# Binding a strand and loop of Sediminicola dihydroorotase

How does a protein grip a surface that is both oily and charged? This site on dihydroorotase from Sediminicola presents a β-strand and an adjoining loop, where hydrophobic side chains lie among acidic ones and backbone groups offer hydrogen bonds. The binder here is a nanobody. All structures and binding effects described below come from computation, not from measurement.

Target sequence: MRTFLFAIFLFCSTNAAMAQKNDIQISKGSIYKISEPTGHTYKHIDFPRRNIIIKRGAIANYNSLVGMDIVVKELIMNADGSTTAIIARKDGRPFFRFYPTVEANLEKALAIGELKKS

Starting nanobody: DVQLVESGGGSVQAGGSLRLSCAASGKISSKYFMGWFRQAPGKEREGVAAGSFSNGFRYYADSVKGRFTVSLDNAENTVYLQMNSLKPEDTALYYCAAASRWYLSGPTPDDVDYWGQGTQVTVSS

Modelled complex:
């Protein structure tokens, strides 16, 4: 009985502390799903502009991204305290035929609903 | 523009300590991280430690965690590297660096905006 209560208490305490730390840390390899853009395009995911996509010979349909899984390839801390992620499609294909990665502000994209947890 | 001036390098026996300083001139404030890279003979320049003036962010390479401590003095625009429990493999040219972005999984020299001239650290066995 004493060992069981101690183990439960320790398990809850350590998991809660790590969960709080992990809630503010985004890791390389984390997977998210692209959701609806908040406007004509995404505000916090830096996809190429429509005219640039078309000029390279691809179809600039941002709604086609909805439901895609993406993976975090790199994390960049900016001096202002914000974090930039370099993201790619989980399936390895480039965005819009030509763009293997794009930058995103994951915290803001998650907060505004442009990305969601898988 | 930012100018970076290192000091504090030298020779020390294994197990000893050194403290590096890097004074920044110009408008360094909250626009840049400051820290150190090092380059041993025949090796690539690698990130060692860094910090931010604007928050509590600190970075340490796995090889120096627990032995090195970076600290920042906002009033003097200066970053310090306290190096304890030095090992011969810590022998390198240590460069002060300033960067507006810092890769969390592994900073590279290509991301540095300004470099110091370097200060030699030699650790004898």
């Amino acid at each position: 009985m004493r060992t069981f209560l101690f183990a439960i208490f320790l398990f809850c305490s350590t998991n809660a502390a790590m969960a709080q730390k992990n809630d503010i840390q985004i890791s390389k390899g984390s997977i998210y799903k692209i959701s609806e853009p908040t406007g004509h395009t995404y505000k916090h995911i830096d996809f190429p502009r429509r005219n640039i996509i078309i000029k390279r010979g691809a179809i600039a349909n941002y709604n086609s991204l909805v439901g895609m899984d993406i993976v975090v390839k790199e994390l960049i801390m900016n001096a202002d305290g914000s974090t930039t992620a370099i993201i790619a499609r989980k399936d390895g294909r480039p965005f819009f035929r030509f763009y293997p990665t794009v930058e995103a502000n994951l915290e803001k994209a998650l907060a505004i609903g442009e990305l969601k947890k898988s | 523009d930012v100018q970076l001036v290192e000091s504090g390098g030298g020779s020390v026996q294994a197990g000893g300590s050194l403290r590096l300083s890097c004074a920044a001139s110009g408008k360094i404030s909250s626009k840049y991280f400051m820290g150190w890279f090092r380059q041993a003979p025949g090796k690539e320049r690698e990130g060692v430690a860094a910090g931010s003036f604007s928050n509590g962010f600190r970075y340490y390479a796995d090889s120096v965690k627990g032995r090195f401590t970076v600290s920042l003095d906002n009033a003097e625009n200066t970053v310090y590297l306290q190096m304890n429990s030095l090992k011969p493999e810590d022998t390198a040219l240590y460069y002060c660096a300033a960067a507006s972005r810092w890769y969390l999984s592994g900073p590279t020299p290509d991301d540095v905006d300004y470099w110091g001239q370097g200060t030699q650290v030699t650790v004898s066995s």

Residues are numbered sequentially along each chain, not by an antibody scheme. At the start, the nanobody's third binding loop, CDR3, runs along target residues Glu74 to Ala79, with CDR1 and CDR2 near Met77 and Ala79. Every replacement is in the nanobody, and each variant is compared with the parent sequence, the best design up to that point.

## CDR3 and its neighboring loops

What happens when Y32G, L104V and S105Y are combined? The variant is predicted to bind worse. In the parent, Tyr32 grazes target Ala79, Leu104 rests against target Leu75 and Met77, and Ser105 hydrogen-bonds to target Glu74. No reliable binding arrangement emerges for the variant, so the loss cannot be traced to one replacement.

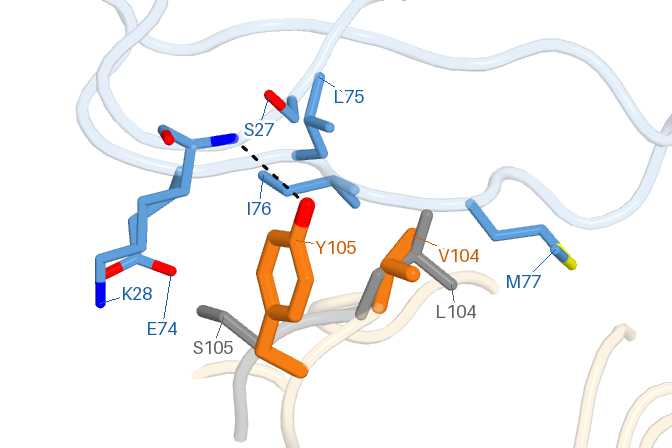
L104V and S105Y near target Glu74, Leu75 and Met77, with old side chains in gray, new ones in orange and target residues in blue. The close-ups each come from a single predicted structure, whose polar contacts are dashed; the discussion ignores those that don't recur across predictions.

How do F33Y, W102L and Y103I fare together? They are predicted to be deleterious. The parent's Phe33 covers target Met77 through Ala79, Trp102 pairs its backbone with target Met77, and Tyr103 lies against target Glu74 and Ile76. Removing two aromatic rings may cost packing, but the variant's placement is too uncertain to tell.

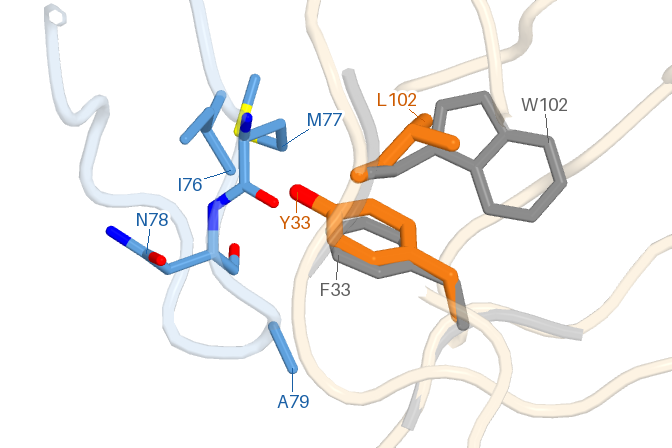
F33Y and W102L laid onto the parent's pose, beside target Ile76, Met77, Asn78 and Ala79.

What about K31I, S100I and R101S? A weaker binder is expected. Lys31 only brushes target Ala79, whereas Ser100 bonds to its backbone, and Arg101 both touches target Ile76 and forms a salt bridge with target Glu103. Serine cannot supply that charge pair, a plausible cost, although this variant also lacks a dependable modelled position.

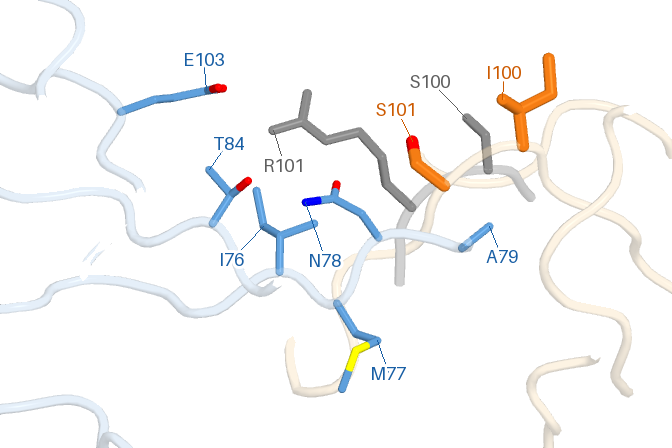
R101S and S100I laid onto the parent's pose, near target Ile76, Ala79 and Glu103.

Does pairing Y103W with S105R change anything? The pair is predicted to be neutral. Trp103 covers target Glu74 and Ile76 as tyrosine does, suggesting that either ring can serve. Arg105 gives up serine's hydrogen bond and hardly reaches target Glu74, despite their opposite charges. The parent sequence stays.

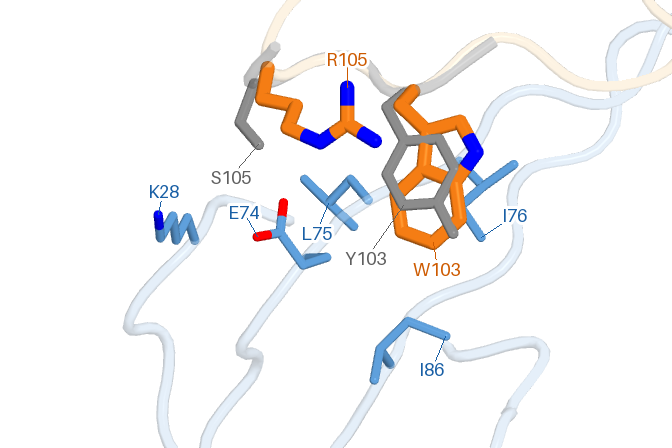
Y103W and S105R beside target Glu74, Leu75 and Ile76.

What follows from S54T, W102T and L104R? This variant is predicted to bind better and becomes the parent sequence. Thr102 keeps the backbone bond to target Met77, which needs no indole ring. Arg104 preserves leucine's backbone bond to target Leu75 and its packing against Leu75 and Met77, then adds a hydrogen bond to the target's Ile26 backbone. Arginine's hydrocarbon stem and polar tip can do both jobs. Meanwhile, position 54 loses its bond to the target's Ala79 backbone, and Ser105 its bond to target Glu74. The gain belongs to the three replacements as a set.

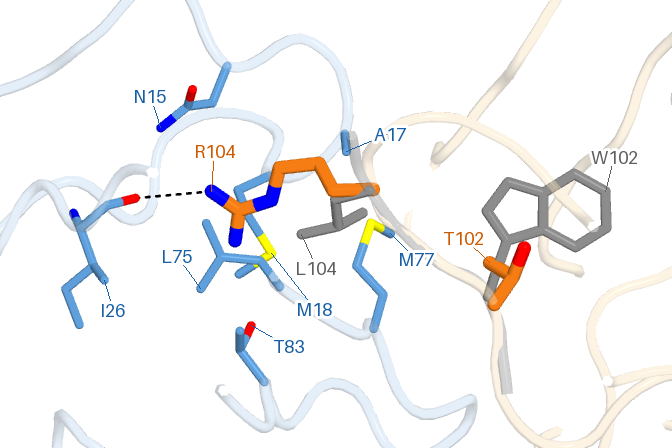
L104R and W102T with target Ile26, Leu75 and Met77.

## Around target Glu74 and Met77

What does S105T do alone? It is predicted to be deleterious. Ser105 now only skims target Glu74, and Thr105 has no consistent contact at all. So small a contact change explains little, though threonine's branch beside the backbone may disturb the loop.

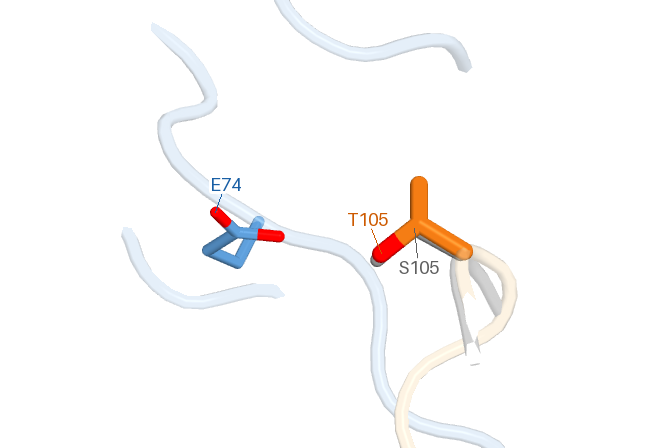
S105T near target Glu74, with the parent laid onto the variant's pose.

And if S105T comes with F57V and Y103L? The result is expected to be a much weaker binder, with no trustworthy docked arrangement. The parent sets Phe57 against target Met77 and Tyr103 against target Glu74 and Ile76. Shrinking both rings probably adds to the cost of Thr105, but their shares cannot be separated.

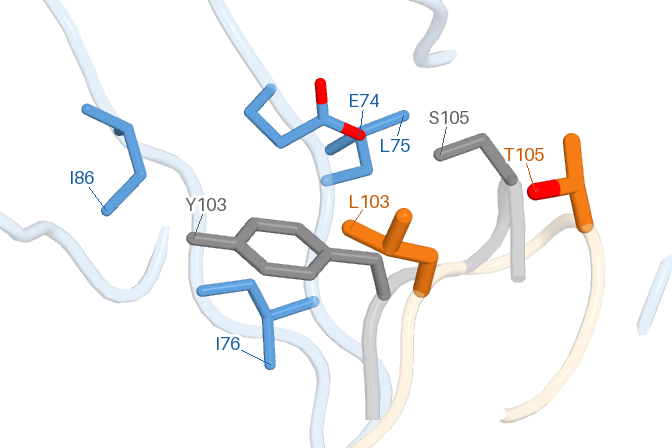
Y103L and S105T near target Glu74, Leu75 and Ile76.

How does the nanobody respond to F33Y with F57A? It is predicted to bind worse. Tyr33 keeps phenylalanine's packing and adds a hydrogen bond to the target's Asn78 backbone, while Thr54 bonds to the target's Ala79 backbone. However, Ala57 no longer reaches target Met77, and the nanobody shifts. The new bonds may not repay the loss of a ring against methionine.

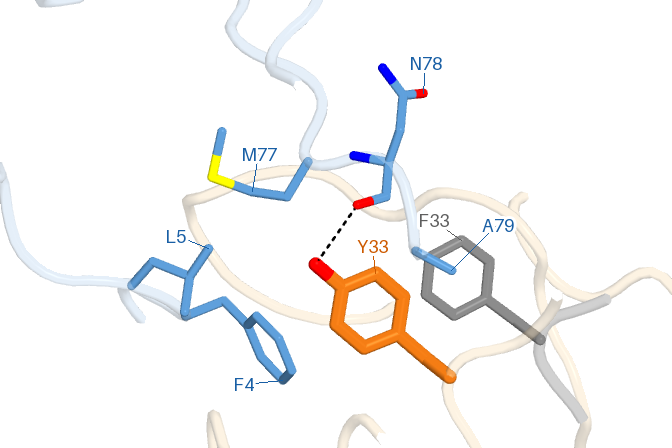
F33Y beside target Met77, Asn78 and Ala79.

What is the effect of Y103K and S105N? Together they are predicted to be deleterious. Lys103 makes only glancing contact with target Glu74 through Ile76, and Asn105 has no lasting partner. Hydrogen bonds appear from Thr54 to the target's Ala79 backbone and from Arg101 to target Asn78, yet apparently do not make up for the flat surface of tyrosine.

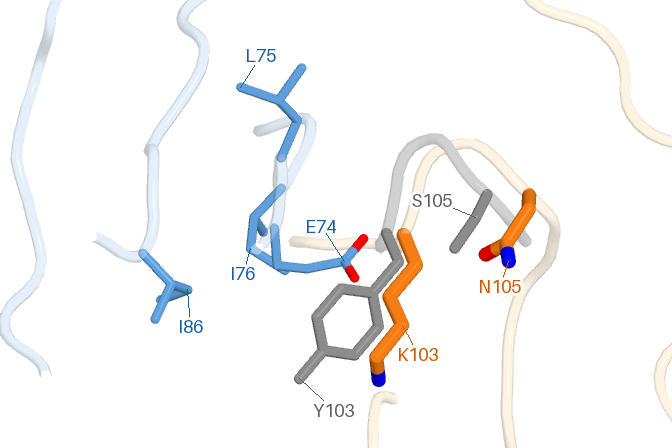
Y103K and S105N near target Glu74, Ile76 and Ile86.

## The paired backbones and the Ala79 loop

Does S100T matter? It is predicted to be neutral, and Ser100 is retained. Both residues make the same backbone hydrogen bond with target Ala79, and the added methyl group gains no new contact.

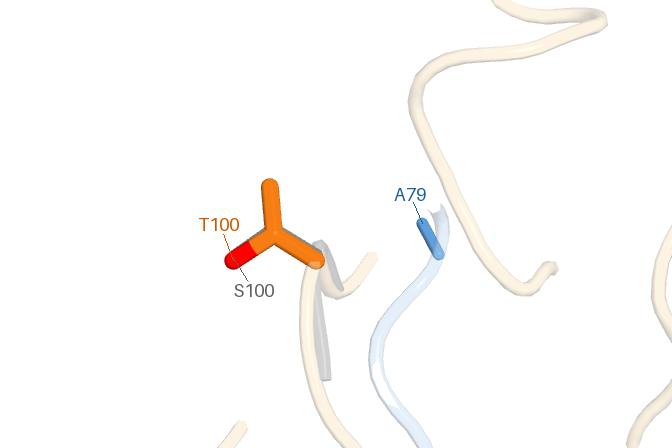
S100T beside target Ala79, with the parent laid onto the variant's pose.

What comes of T102W, R104V and V112A? The variant is expected to be a weaker binder. Backbone pairing with target Met77 and Leu75 survives, but Val104 lacks arginine's packing on target Met77 and its bond to target Ile26, and the nanobody moves. Position 112 has no steady target contact in either form. The shorter reach at 104 is a likely contributor.

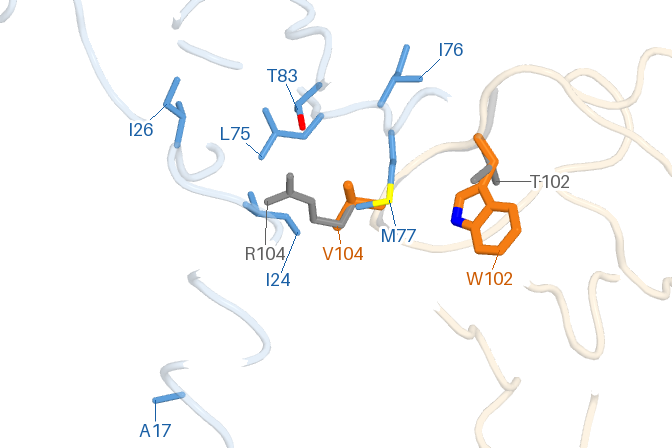
R104V and T102W near target Ile26, Leu75 and Met77.

How does F33V fare by itself? It is predicted to be beneficial and enters the parent sequence. Val33 touches only target Ala79, giving up the ring's contacts with Met77 and Asn78. In exchange, Thr54 hydrogen-bonds to the target backbone at Ala79 and Gly81 and nestles against target Asp80. The smaller side chain seems to let CDR2 settle onto the target loop, so one residue's lost contacts can be a neighbor's gain.

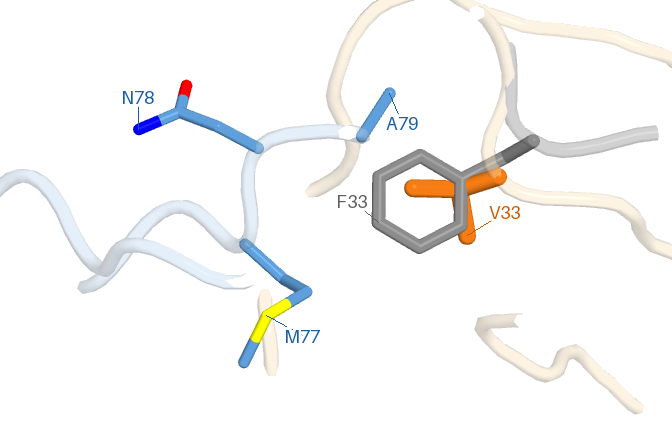
F33V beside target Met77, Asn78 and Ala79.

What do T102W and Y103R do together? The prediction is worse binding. Trp102 makes the same backbone bond to target Met77 as threonine. Arg103 still lies against target Glu74 but leaves Ile76, while Ser105 regains its hydrogen bond to Glu74. Positive charge appears a poor substitute for covering the isoleucine, although tryptophan may share the blame.

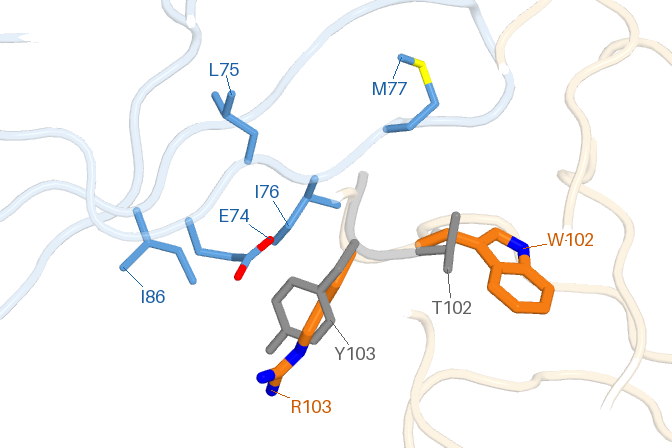
Y103R and T102W near target Glu74, Ile76 and Met77.

What happens with Y32R? It is predicted to be strongly deleterious. Arg32 presses more closely on target Ala79 than tyrosine does, but Thr54 and Asn55 both lose their hydrogen bonds to the target's Gly81 backbone. Tyr32 may therefore matter chiefly for how CDR1 and CDR2 sit against this loop.

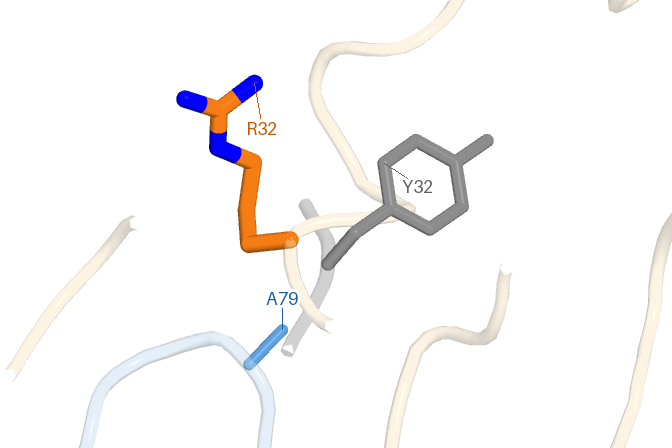
Y32R beside target Ala79.

## Side chains along the target strand

How does Y103V compare with the parent? It is predicted to bind far worse. Val103 still contacts target Glu74 but no longer reaches Ile76. This single replacement suggests that hydrophobicity is not enough here, and that the side chain must be broad enough to span both residues.

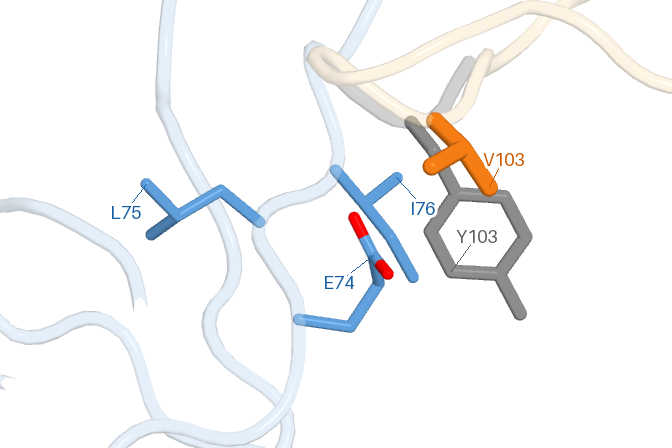
Y103V near target Glu74, Leu75 and Ile76, with the parent laid onto the variant's pose.

What does S105L bring? A much weaker binder is expected. Ser105 makes only light contact with target Glu74, yet with leucine no credible binding arrangement is found. The contacts do not explain so large an effect, though a branched, oily group may sit poorly beside a carboxylate.

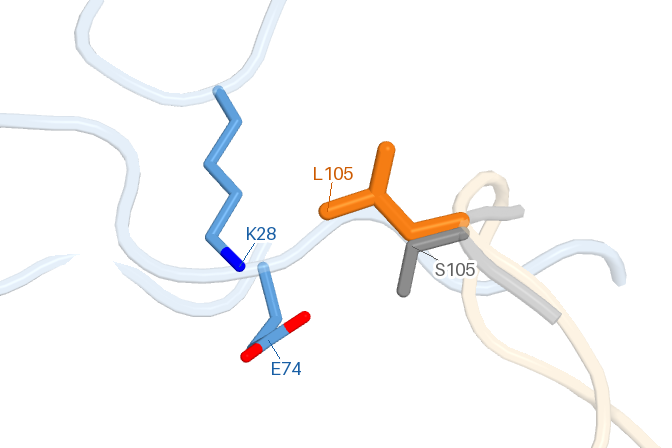
S105L laid onto the parent's pose, near target Lys28 and Glu74.

What about T102W and R104V with Val112 left alone? The pair is again predicted to be deleterious. Both backbone bonds persist and Ser105 bonds to target Glu74, but Val104 packs only against target Leu75, where arginine also covers Met77. Arg104 has no bond to target Ile26 in this parent, which points toward lost packing as a cost. An effect of Trp102 remains possible.

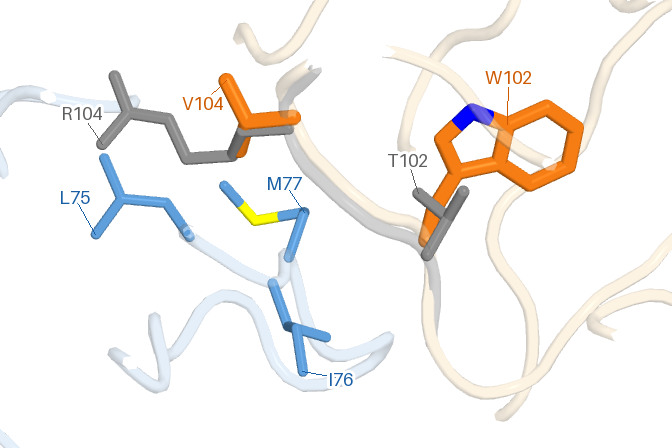
R104V and T102W near target Leu75, Ile76 and Met77, with the parent laid onto the variant's pose.

What results from V33N with D111M? This variant is predicted to bind better and becomes the parent sequence. Asn33 keeps valine's contact with target Ala79, and its amide adds a hydrogen bond to the target's Met77 backbone. Asn55 now rests against target Gly81, and Ser105 bonds to target Glu74. Position 111 has no steady target contact before or after, but removing a negative charge could help near an acidic site, so Asn33 cannot take sole credit.

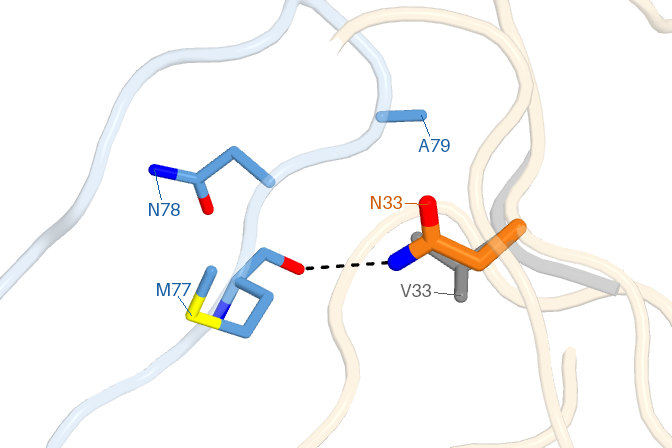
V33N beside target Met77, Asn78 and Ala79.

## What this target wants from a binder

The best design overall carries F33N, S54T, W102T, L104R and D111M. It is predicted to bind far better than the starting nanobody, and its interface is modelled with confidence.

Final nanobody: DVQLVESGGGSVQAGGSLRLSCAASGKISSKYNMGWFRQAPGKEREGVAAGSFTNGFRYYADSVKGRFTVSLDNAENTVYLQMNSLKPEDTALYYCAAASRTYRSGPTPDMVDYWGQGTQVTVSS

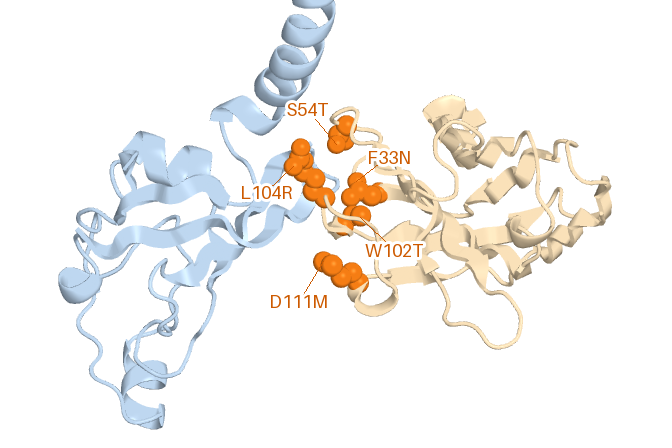
The whole final complex, with the target in pale blue, the nanobody in pale orange and side chains that differ from the start as orange spheres.

The predictions favor a CDR3 whose backbone at positions 100, 102 and 104 pairs with target Ala79, Met77 and Leu75. Serine or threonine serves at 100, and threonine suffices at 102. Position 103 appears to need a broad aromatic ring across target Glu74 and Ile76, and 104 a side chain long enough to cover Leu75 and Met77. The favored design also keeps Arg101 paired with target Glu103 and Phe57 against target Met77, though neither is tested alone.

At the target loop, the predictions favor a compact residue at 33, with asparagine in the best design, leaving Thr54 and Asn55 to bond to backbone groups there. They favor keeping Tyr32, and Ser105 beside target Glu74. They argue against arginine at 32, threonine or leucine at 105, and nonaromatic residues at 103. Valine at 104 and smaller residues at 57 also appear only in variants predicted to bind worse, though always alongside other replacements.